Tuning a nanobody against a viral ACB domain protein

The target is an ACB domain-containing protein from Florenciella sp. virus SA2, possibly just one domain of it. Its site combines helices and loops, mixing hydrophobic side chains with charged ones. The binder is a 116-residue nanobody.

Target sequence: MNKSNLENKFDMSCMLIKTLVRPPSDKDLLYLYGMYKQATIGNCNDVEPSKFNMKQHAKWEAWSMKKDIHKSVAMAFYIAKVDEIFVALNKR

Starting nanobody: EVKLVESGGGLVQPGGSLRLSCAASGSNSRLFVMGWYRQTPGKQRDLVADITSFRKTNYGDSVKGRFTISRDNTKNTVYLQMNSLKPEDTAVYYCYGDDLYDGTYWGQGTQVTVSS

Predicted structure:
Amino acid sequence: MNKSNLENKFDMSCMLIKTLVRPPSDKDLLYLYGMYKQATIGNCNDVEPSKFNMKQHAKWEAWSMKKDIHKSVAMAFYIAKVDEIFVALNKR
Amino acid sequence: EVKLVESGGGLVQPGGSLRLSCAASGSNSRLFVMGWYRQTPGKQRDLVADITSFRKTNYGDSVKGRFTISRDNTKNTVYLQMNSLKPEDTAVYYCYGDDLYDGTYWGQGTQVTVSS
């Protein structure tokens, strides 16, 4: 099965974000996490974690808020966010 | 490898106040969650309070209204203001933190003693 141009670009964006010496902000990390899960798995079906587990809850929420975004659209949003992060670094 | 350094514990009379601080340092010292657990001998650690980098908070039921958690994201430091202290608050207080990766970190603990 041949990967589409979109899928190749998505894979490249996943690799590029890992090259950052300083990690993205927590807001950007949660956004990217949610879009990655929506793009690769689809809708979140995990049970809502306890709100006392704020890390796990934030990750679950970030994914759950992407409900019904088509996988290819989630890939495009992920790519756009990575591009935005790298553009911001270059404008310094 | 994040290092957590606590300060501010001690001995205080009932009704008194203490302020705990915990600073994160190291190669990845930006933590999504920072907070405090406490432990008395023979019991498990209980959540006192924690706070996200977005400043969302949780408090344990026994400390609501008396304790206030806050954080300074530029210093990677969390603070616990403890007011109206009771003998039941006597414990070792442990700073903890979680990053958005797989990292969970604990301080060495600081003793808080509330007695007449």

All structures and binding outcomes here are computed, not measured. Numbering runs sequentially along each chain, without an antibody scheme. Mutated positions belong to the binder, and the residues they touch belong to the target. Each round starts from the best design so far and is compared with it; mutations carry forward only when they improve on it.

1. The first mutations are K to R at position 56, which grazes target M54, and Y to L at position 101, which touches P23 and L29 and hydrogen-bonds to K55 through its backbone. Is predicted binding stronger or weaker? Stronger, so both stay. L101 keeps only P23, but R56 forms a salt bridge with target E61, and binder D98 and D102 pair with target K55. These charge pairs may explain the gain, though neither mutation is tested alone.

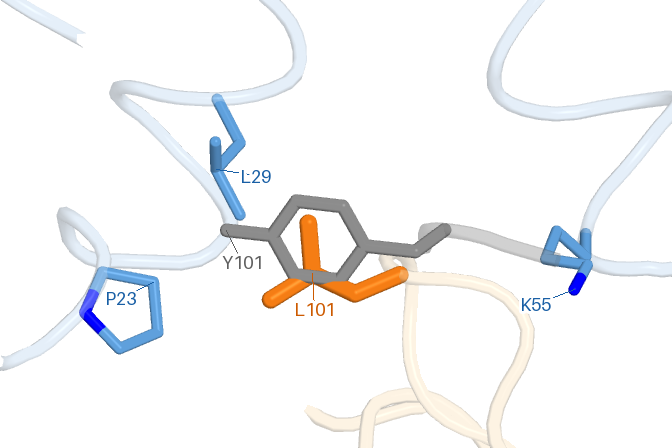
Y to L at position 101 near target P23, L29 and K55, with the old side chain gray, the new one orange and target residues blue. The close-ups each come from a single predicted structure, whose polar contacts are dashed; the discussion ignores those that don't recur across predictions.

2. What would you expect from F to M at position 32, whose ring rests against D26, K55 and A58? Expect much weaker binding. The model cannot place this variant reliably. Methionine is hydrophobic too, but its flexible chain probably cannot replace a broad, rigid ring.

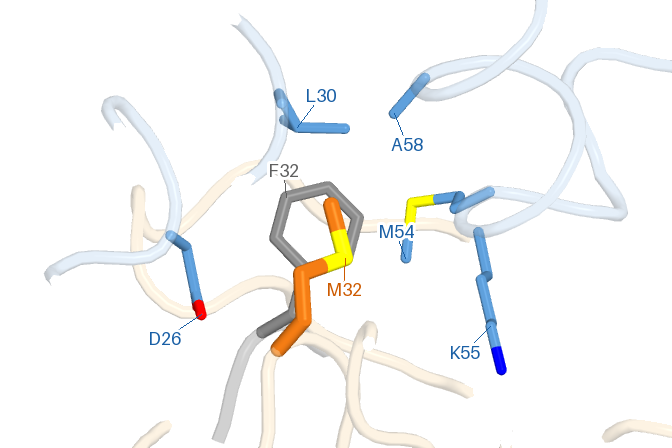
F to M at position 32, with target D26, L30, M54, K55 and A58.

3. Next come N to V at position 28, R to I at position 30 and L to D at position 100. N28 touches P23, R30 hydrogen-bonds to the backbone of P23 and P24, and L100 lies against D26, L29 and L30. Is predicted binding compromised? Yes, severely, and no dependable pose emerges. Isoleucine cannot make arginine's hydrogen bonds, and aspartate would face two leucines and another acid; either could be responsible.

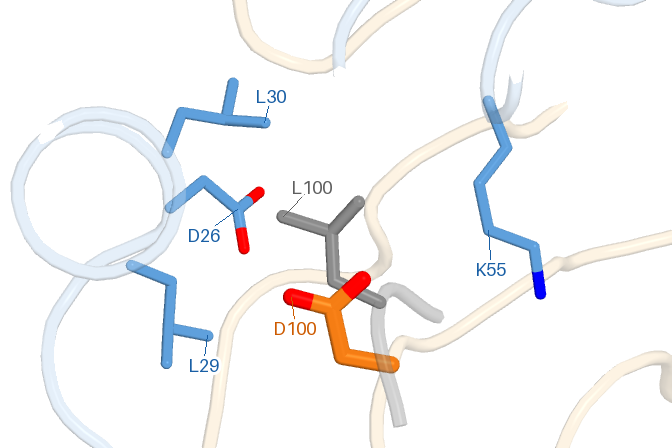
L to D at position 100, overlaid on the earlier pose, with target D26, L29, L30 and K55.

4. This round combines R to N at position 30, R to K at position 56 and L to Y at position 101, replacing partners of the P23–P24 backbone, E61 and P23, respectively. Is the variant predicted to bind more tightly or more loosely? More loosely. Y101 regains its earlier contacts, but N30 finds no steady partner, the salt bridges to E61 and from binder D102 vanish, and binder L47 leaves target F52. The lost polar links probably outweigh the recovered packing.

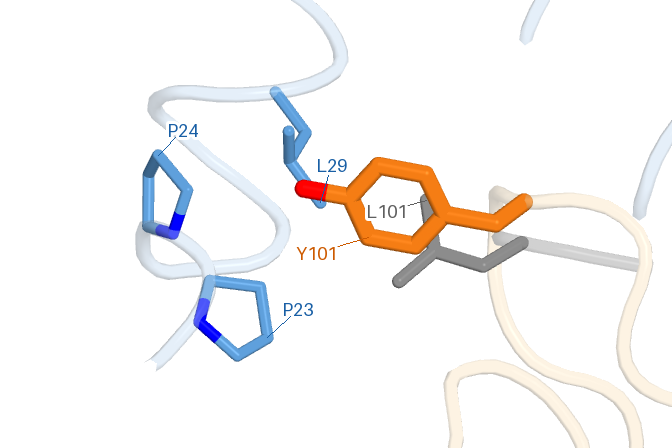
L to Y at position 101, with target P23, P24 and L29.

5. Does F to W at position 54, whose ring lies against D26, K27 and L30, make the modelled association less stable? Yes, far less, with no trustworthy placement. The larger double ring may not fit along this helix.

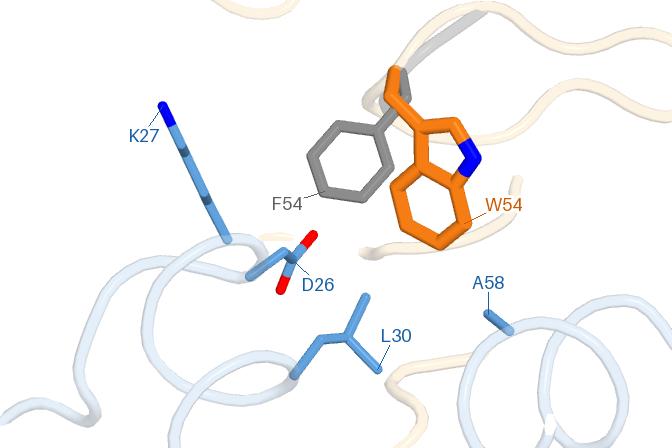
F to W at position 54, overlaid on the earlier pose, with target D26, K27, L30 and A58.

6. Now try F to A at position 54, replacing that same ring beside D26, K27 and L30. Stronger or weaker? Weaker in the prediction, though less drastically than with tryptophan. A54 makes no lasting contact; binder L101 gains a backbone hydrogen bond to target K55, while binder D102 loses its salt bridge. An empty space seems less costly than an oversized ring.

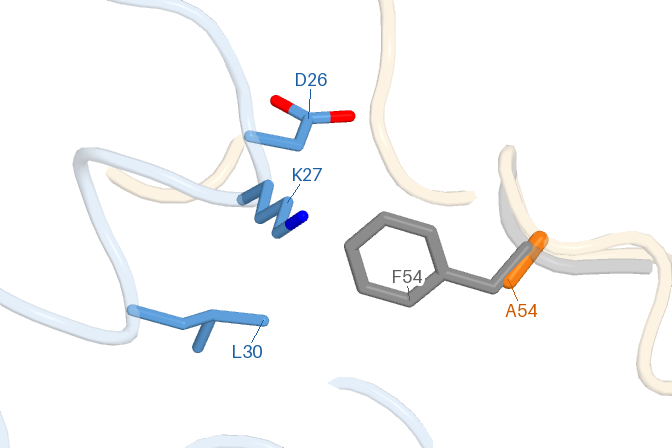
F to A at position 54, with target D26, K27 and L30.

7. What would you expect from D to N at position 50, which sits against target M54? Probably stronger binding, and the mutation is kept. N50 retains that contact and hydrogen-bonds to the backbone of target F52, while binder F32 adds target L30 and binder V33 adds target K55. A neutral amide can donate a hydrogen bond, and likely suits these hydrophobic neighbours better than a charge.

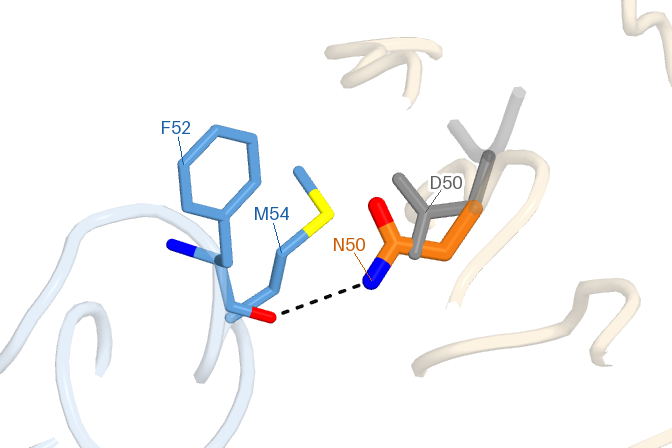
D to N at position 50, with target F52 and M54.

8. Consider R to M at position 30, the partner of the P23–P24 backbone, with N to W at position 58, which hydrogen-bonds to the K51 backbone and touches F52 and M54. Does this compromise predicted binding? Yes, badly. M30 merely brushes D26, and W58 keeps only F52. Hydrophobic bulk apparently cannot repay the hydrogen bonds lost at both positions.

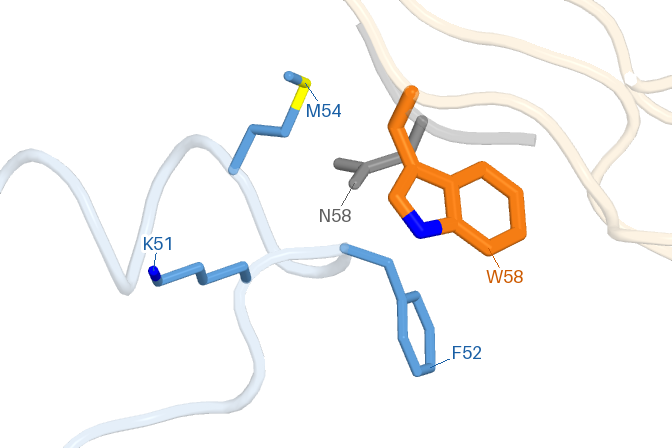
N to W at position 58, with target K51, F52 and M54.

9. Take V to F at position 33, S to L at position 53 and N to Y at position 58. V33 touches M54 and K55, S53 hydrogen-bonds to D26, and N58 meets K51, F52 and M54. Is the modelled grip tighter or looser? Far looser, and the pose is uncertain. All three side chains grow, so crowding is plausible, as is the loss of hydrogen bonds.

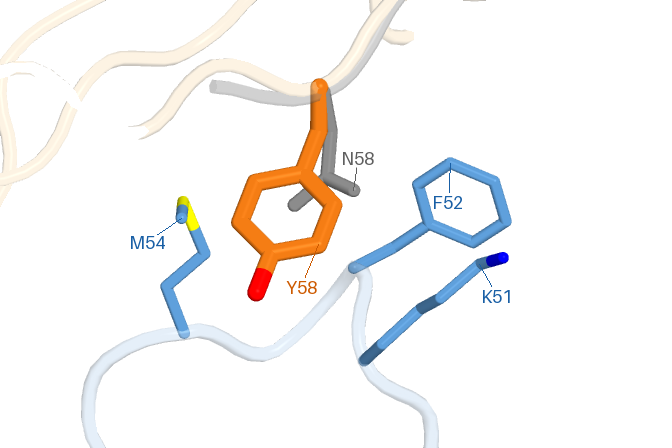
N to Y at position 58, overlaid on the earlier pose, with target K51, F52 and M54.

10. Here the mutations are R to Y at position 30, F to N at position 32 and I to W at position 51. R30 holds the P23–P24 backbone, F32 touches D26, L30, K55 and A58, and I51 skims M54. Does the association become less stable? Yes, much less in the model, which finds no convincing arrangement. Losing the ring at 32 may suffice, given round 2.

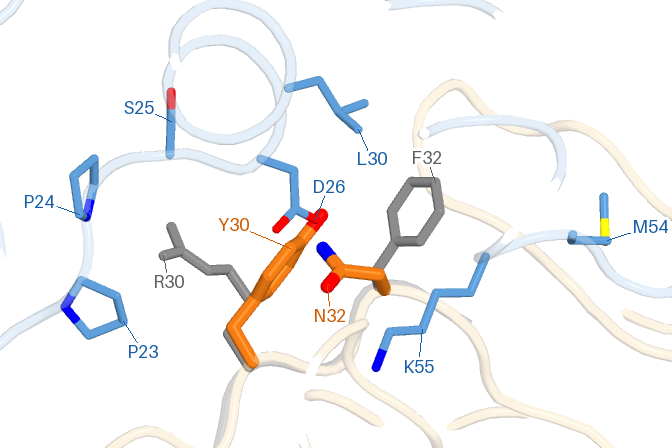
F to N at position 32 and R to Y at position 30, overlaid on the earlier pose, with target P23, P24, S25, D26, L30, M54 and K55.

11. Pair F to E at position 32, amid D26, L30, K55 and A58, with D to Q at position 98, against K55. Which word fits the predicted binding, stronger or weaker? Weaker, by a wide margin, with no reliable pose. Glutamate may clash electrostatically with target D26, while glutamine removes a favorable charge near target K55.

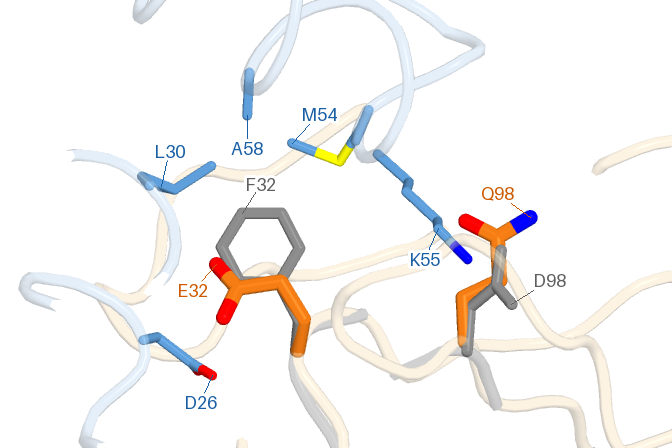
F to E at position 32 and D to Q at position 98, overlaid on the earlier pose, with target D26, L30, M54, K55 and A58.

12. What would you expect from N to F at position 28, F to Y at position 54 and D to T at position 99? The old residues meet P23, the D26–K27–L30 patch and, through the backbone, K55, respectively. Expect much weaker binding. F28 loses steady contact and Y54 only grazes L30 and A58, although T99 keeps its bond and binder R30 gains a salt bridge with target D26. Tyrosine's hydroxyl may displace the ring, but this round cannot isolate it.

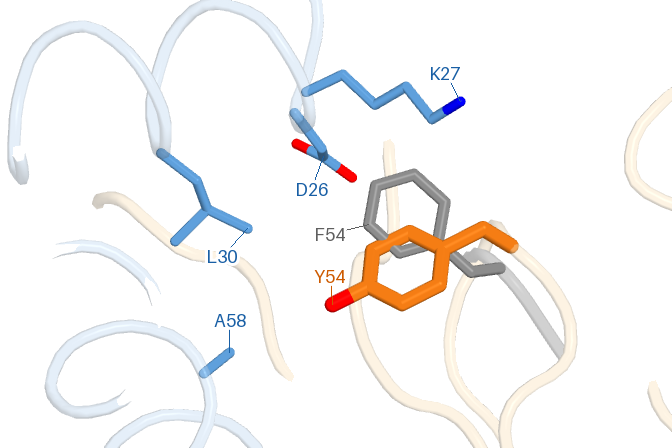
F to Y at position 54, with target D26, K27, L30 and A58.

13. Does R to I at position 30, the partner of the P23–P24 backbone, compromise binding on its own? Yes, heavily in the prediction, leaving no credible pose. Arginine's reach and hydrogen-bond donors seem important, and their loss alone could account for round 3.

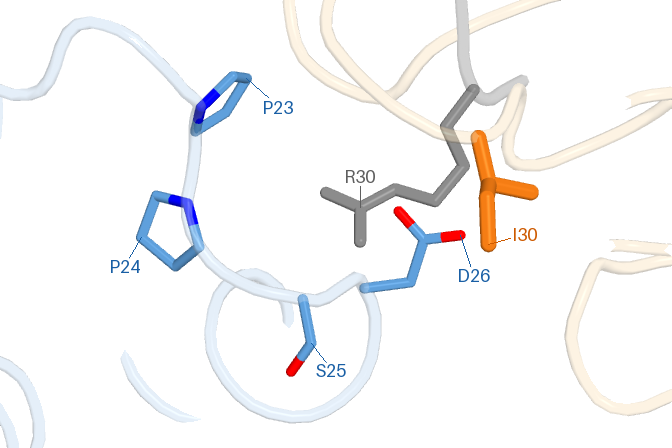
R to I at position 30, with target P23, P24, S25 and D26.

14. With F to R at position 54, beside D26, K27 and L30, is the nanobody predicted to hold more tightly or more loosely? Much more loosely, without a settled position. Arginine might pair with target D26, but probably suits neither the positive K27 nor the hydrophobic L30.

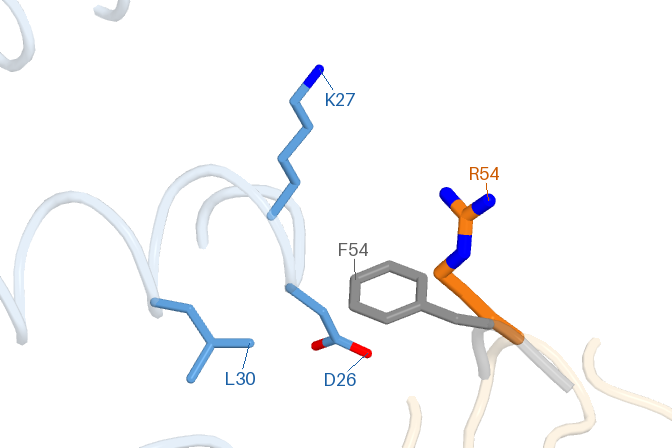
F to R at position 54, with target D26, K27 and L30.

15. Now come N to D at position 28, T to N at position 52 and D to N at position 99. The old residues touch P23, touch M54 and bond to K55 through the backbone, respectively. Is the modelled association less stable? No, it is more stable, and all three carry forward. Each keeps its contact. Binder D102 gains a backbone hydrogen bond to target K55, while binder V33 loses K55 and binder N58 loses target M54. These shifts do not clearly explain the improvement.

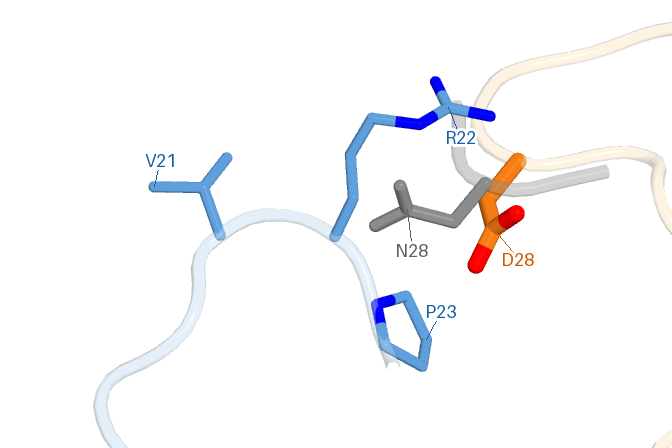
N to D at position 28, with target V21, R22 and P23.

16. Try D to N at position 28, against P23, with V to I at position 33 and N to D at position 50; both touch M54, and N50 also bonds to the F52 backbone. Stronger or weaker? Far weaker, the model predicts. N28 keeps P23 and I33 adds K55, but D50 loses the hydrogen bond and binder F32 leaves target L30. Undoing round 7 probably contributes.

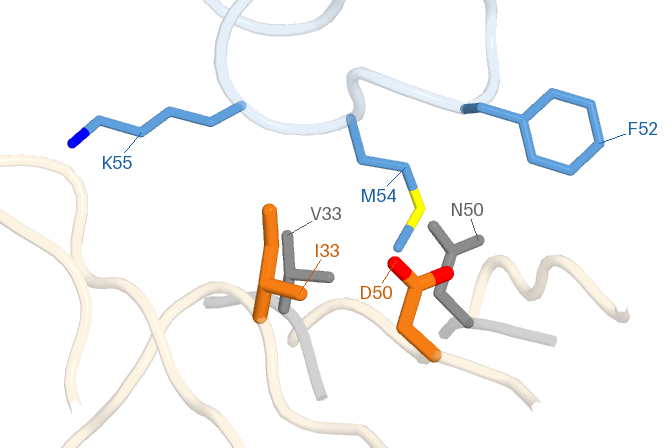
V to I at position 33 and N to D at position 50, with target F52, M54 and K55.

17. Suppose we make I to F at position 51, N to F at position 58 and Y to W at position 59. I51 and Y59 lightly touch M54 and F52, respectively, while N58 bonds to the K51 backbone and touches F52. What would you expect? Much weaker binding, most likely. F51 still only skims M54, W59 has no steady partner, and F58 keeps just F52. Binder N50 loses its hydrogen bond too, suggesting that the added bulk disturbs the fit.

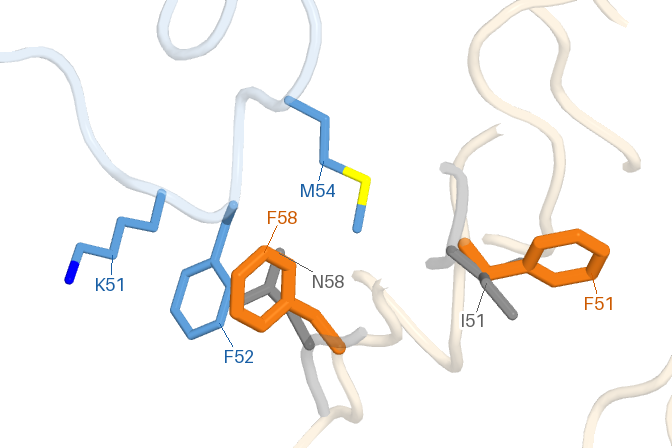
N to F at position 58 and I to F at position 51, with target K51, F52 and M54.

18. Do D to F at position 28, against P23, and N to D at position 58, against the K51 backbone and F52, compromise predicted binding? Yes, greatly. F28 touches both V21 and P23, but D58 loses the hydrogen bond and binder N52 leaves target M54. Aspartate matches asparagine's size yet lacks its donor group, which may be the problem.

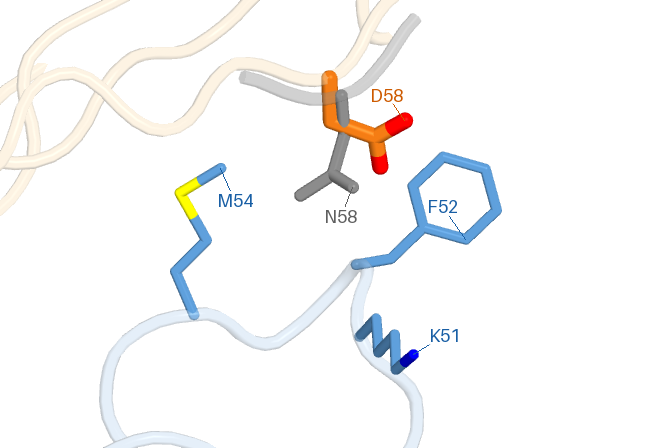
N to D at position 58, with target K51, F52 and M54.

The best design overall comes from round 15 and includes the mutations of rounds 1 and 7. Its interface is confidently modelled, and its predicted binding is far better than the start's.

Final nanobody: EVKLVESGGGLVQPGGSLRLSCAASGSDSRLFVMGWYRQTPGKQRDLVANINSFRRTNYGDSVKGRFTISRDNTKNTVYLQMNSLKPEDTAVYYCYGDNLLDGTYWGQGTQVTVSS

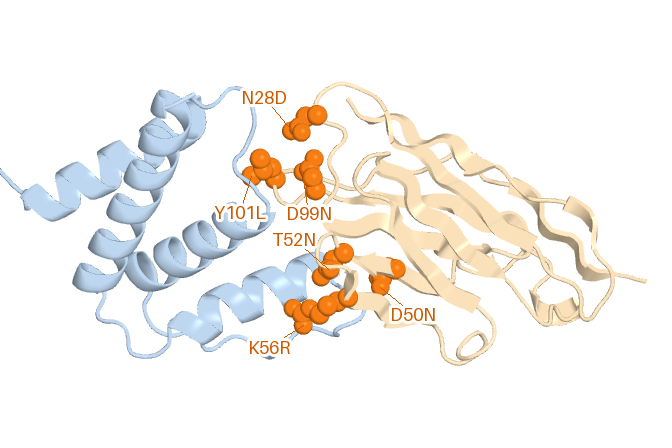
The final complex, with the target pale blue, the binder pale orange and side chains that differ from the start as orange spheres.

So what does this target want? The predictions favor phenylalanine at binder positions 32 and 54, joined by leucines at 100 and 101, covering the target surface from P23 to L30. They favor hydrogen-bond donors facing the target's loop backbone: arginine at 30 for P23 and P24, asparagine at 50 for F52 and, less directly tested, asparagine at 58 for K51. The best model also uses binder S53 for target D26, binder R56 for target E61, and binder D98, N99 and D102 around target K55, though none is tested alone. Avoid resizing or charging the two phenylalanines, trading the donors for acids or hydrophobic groups, and crowding the binder face that meets target F52 and M54.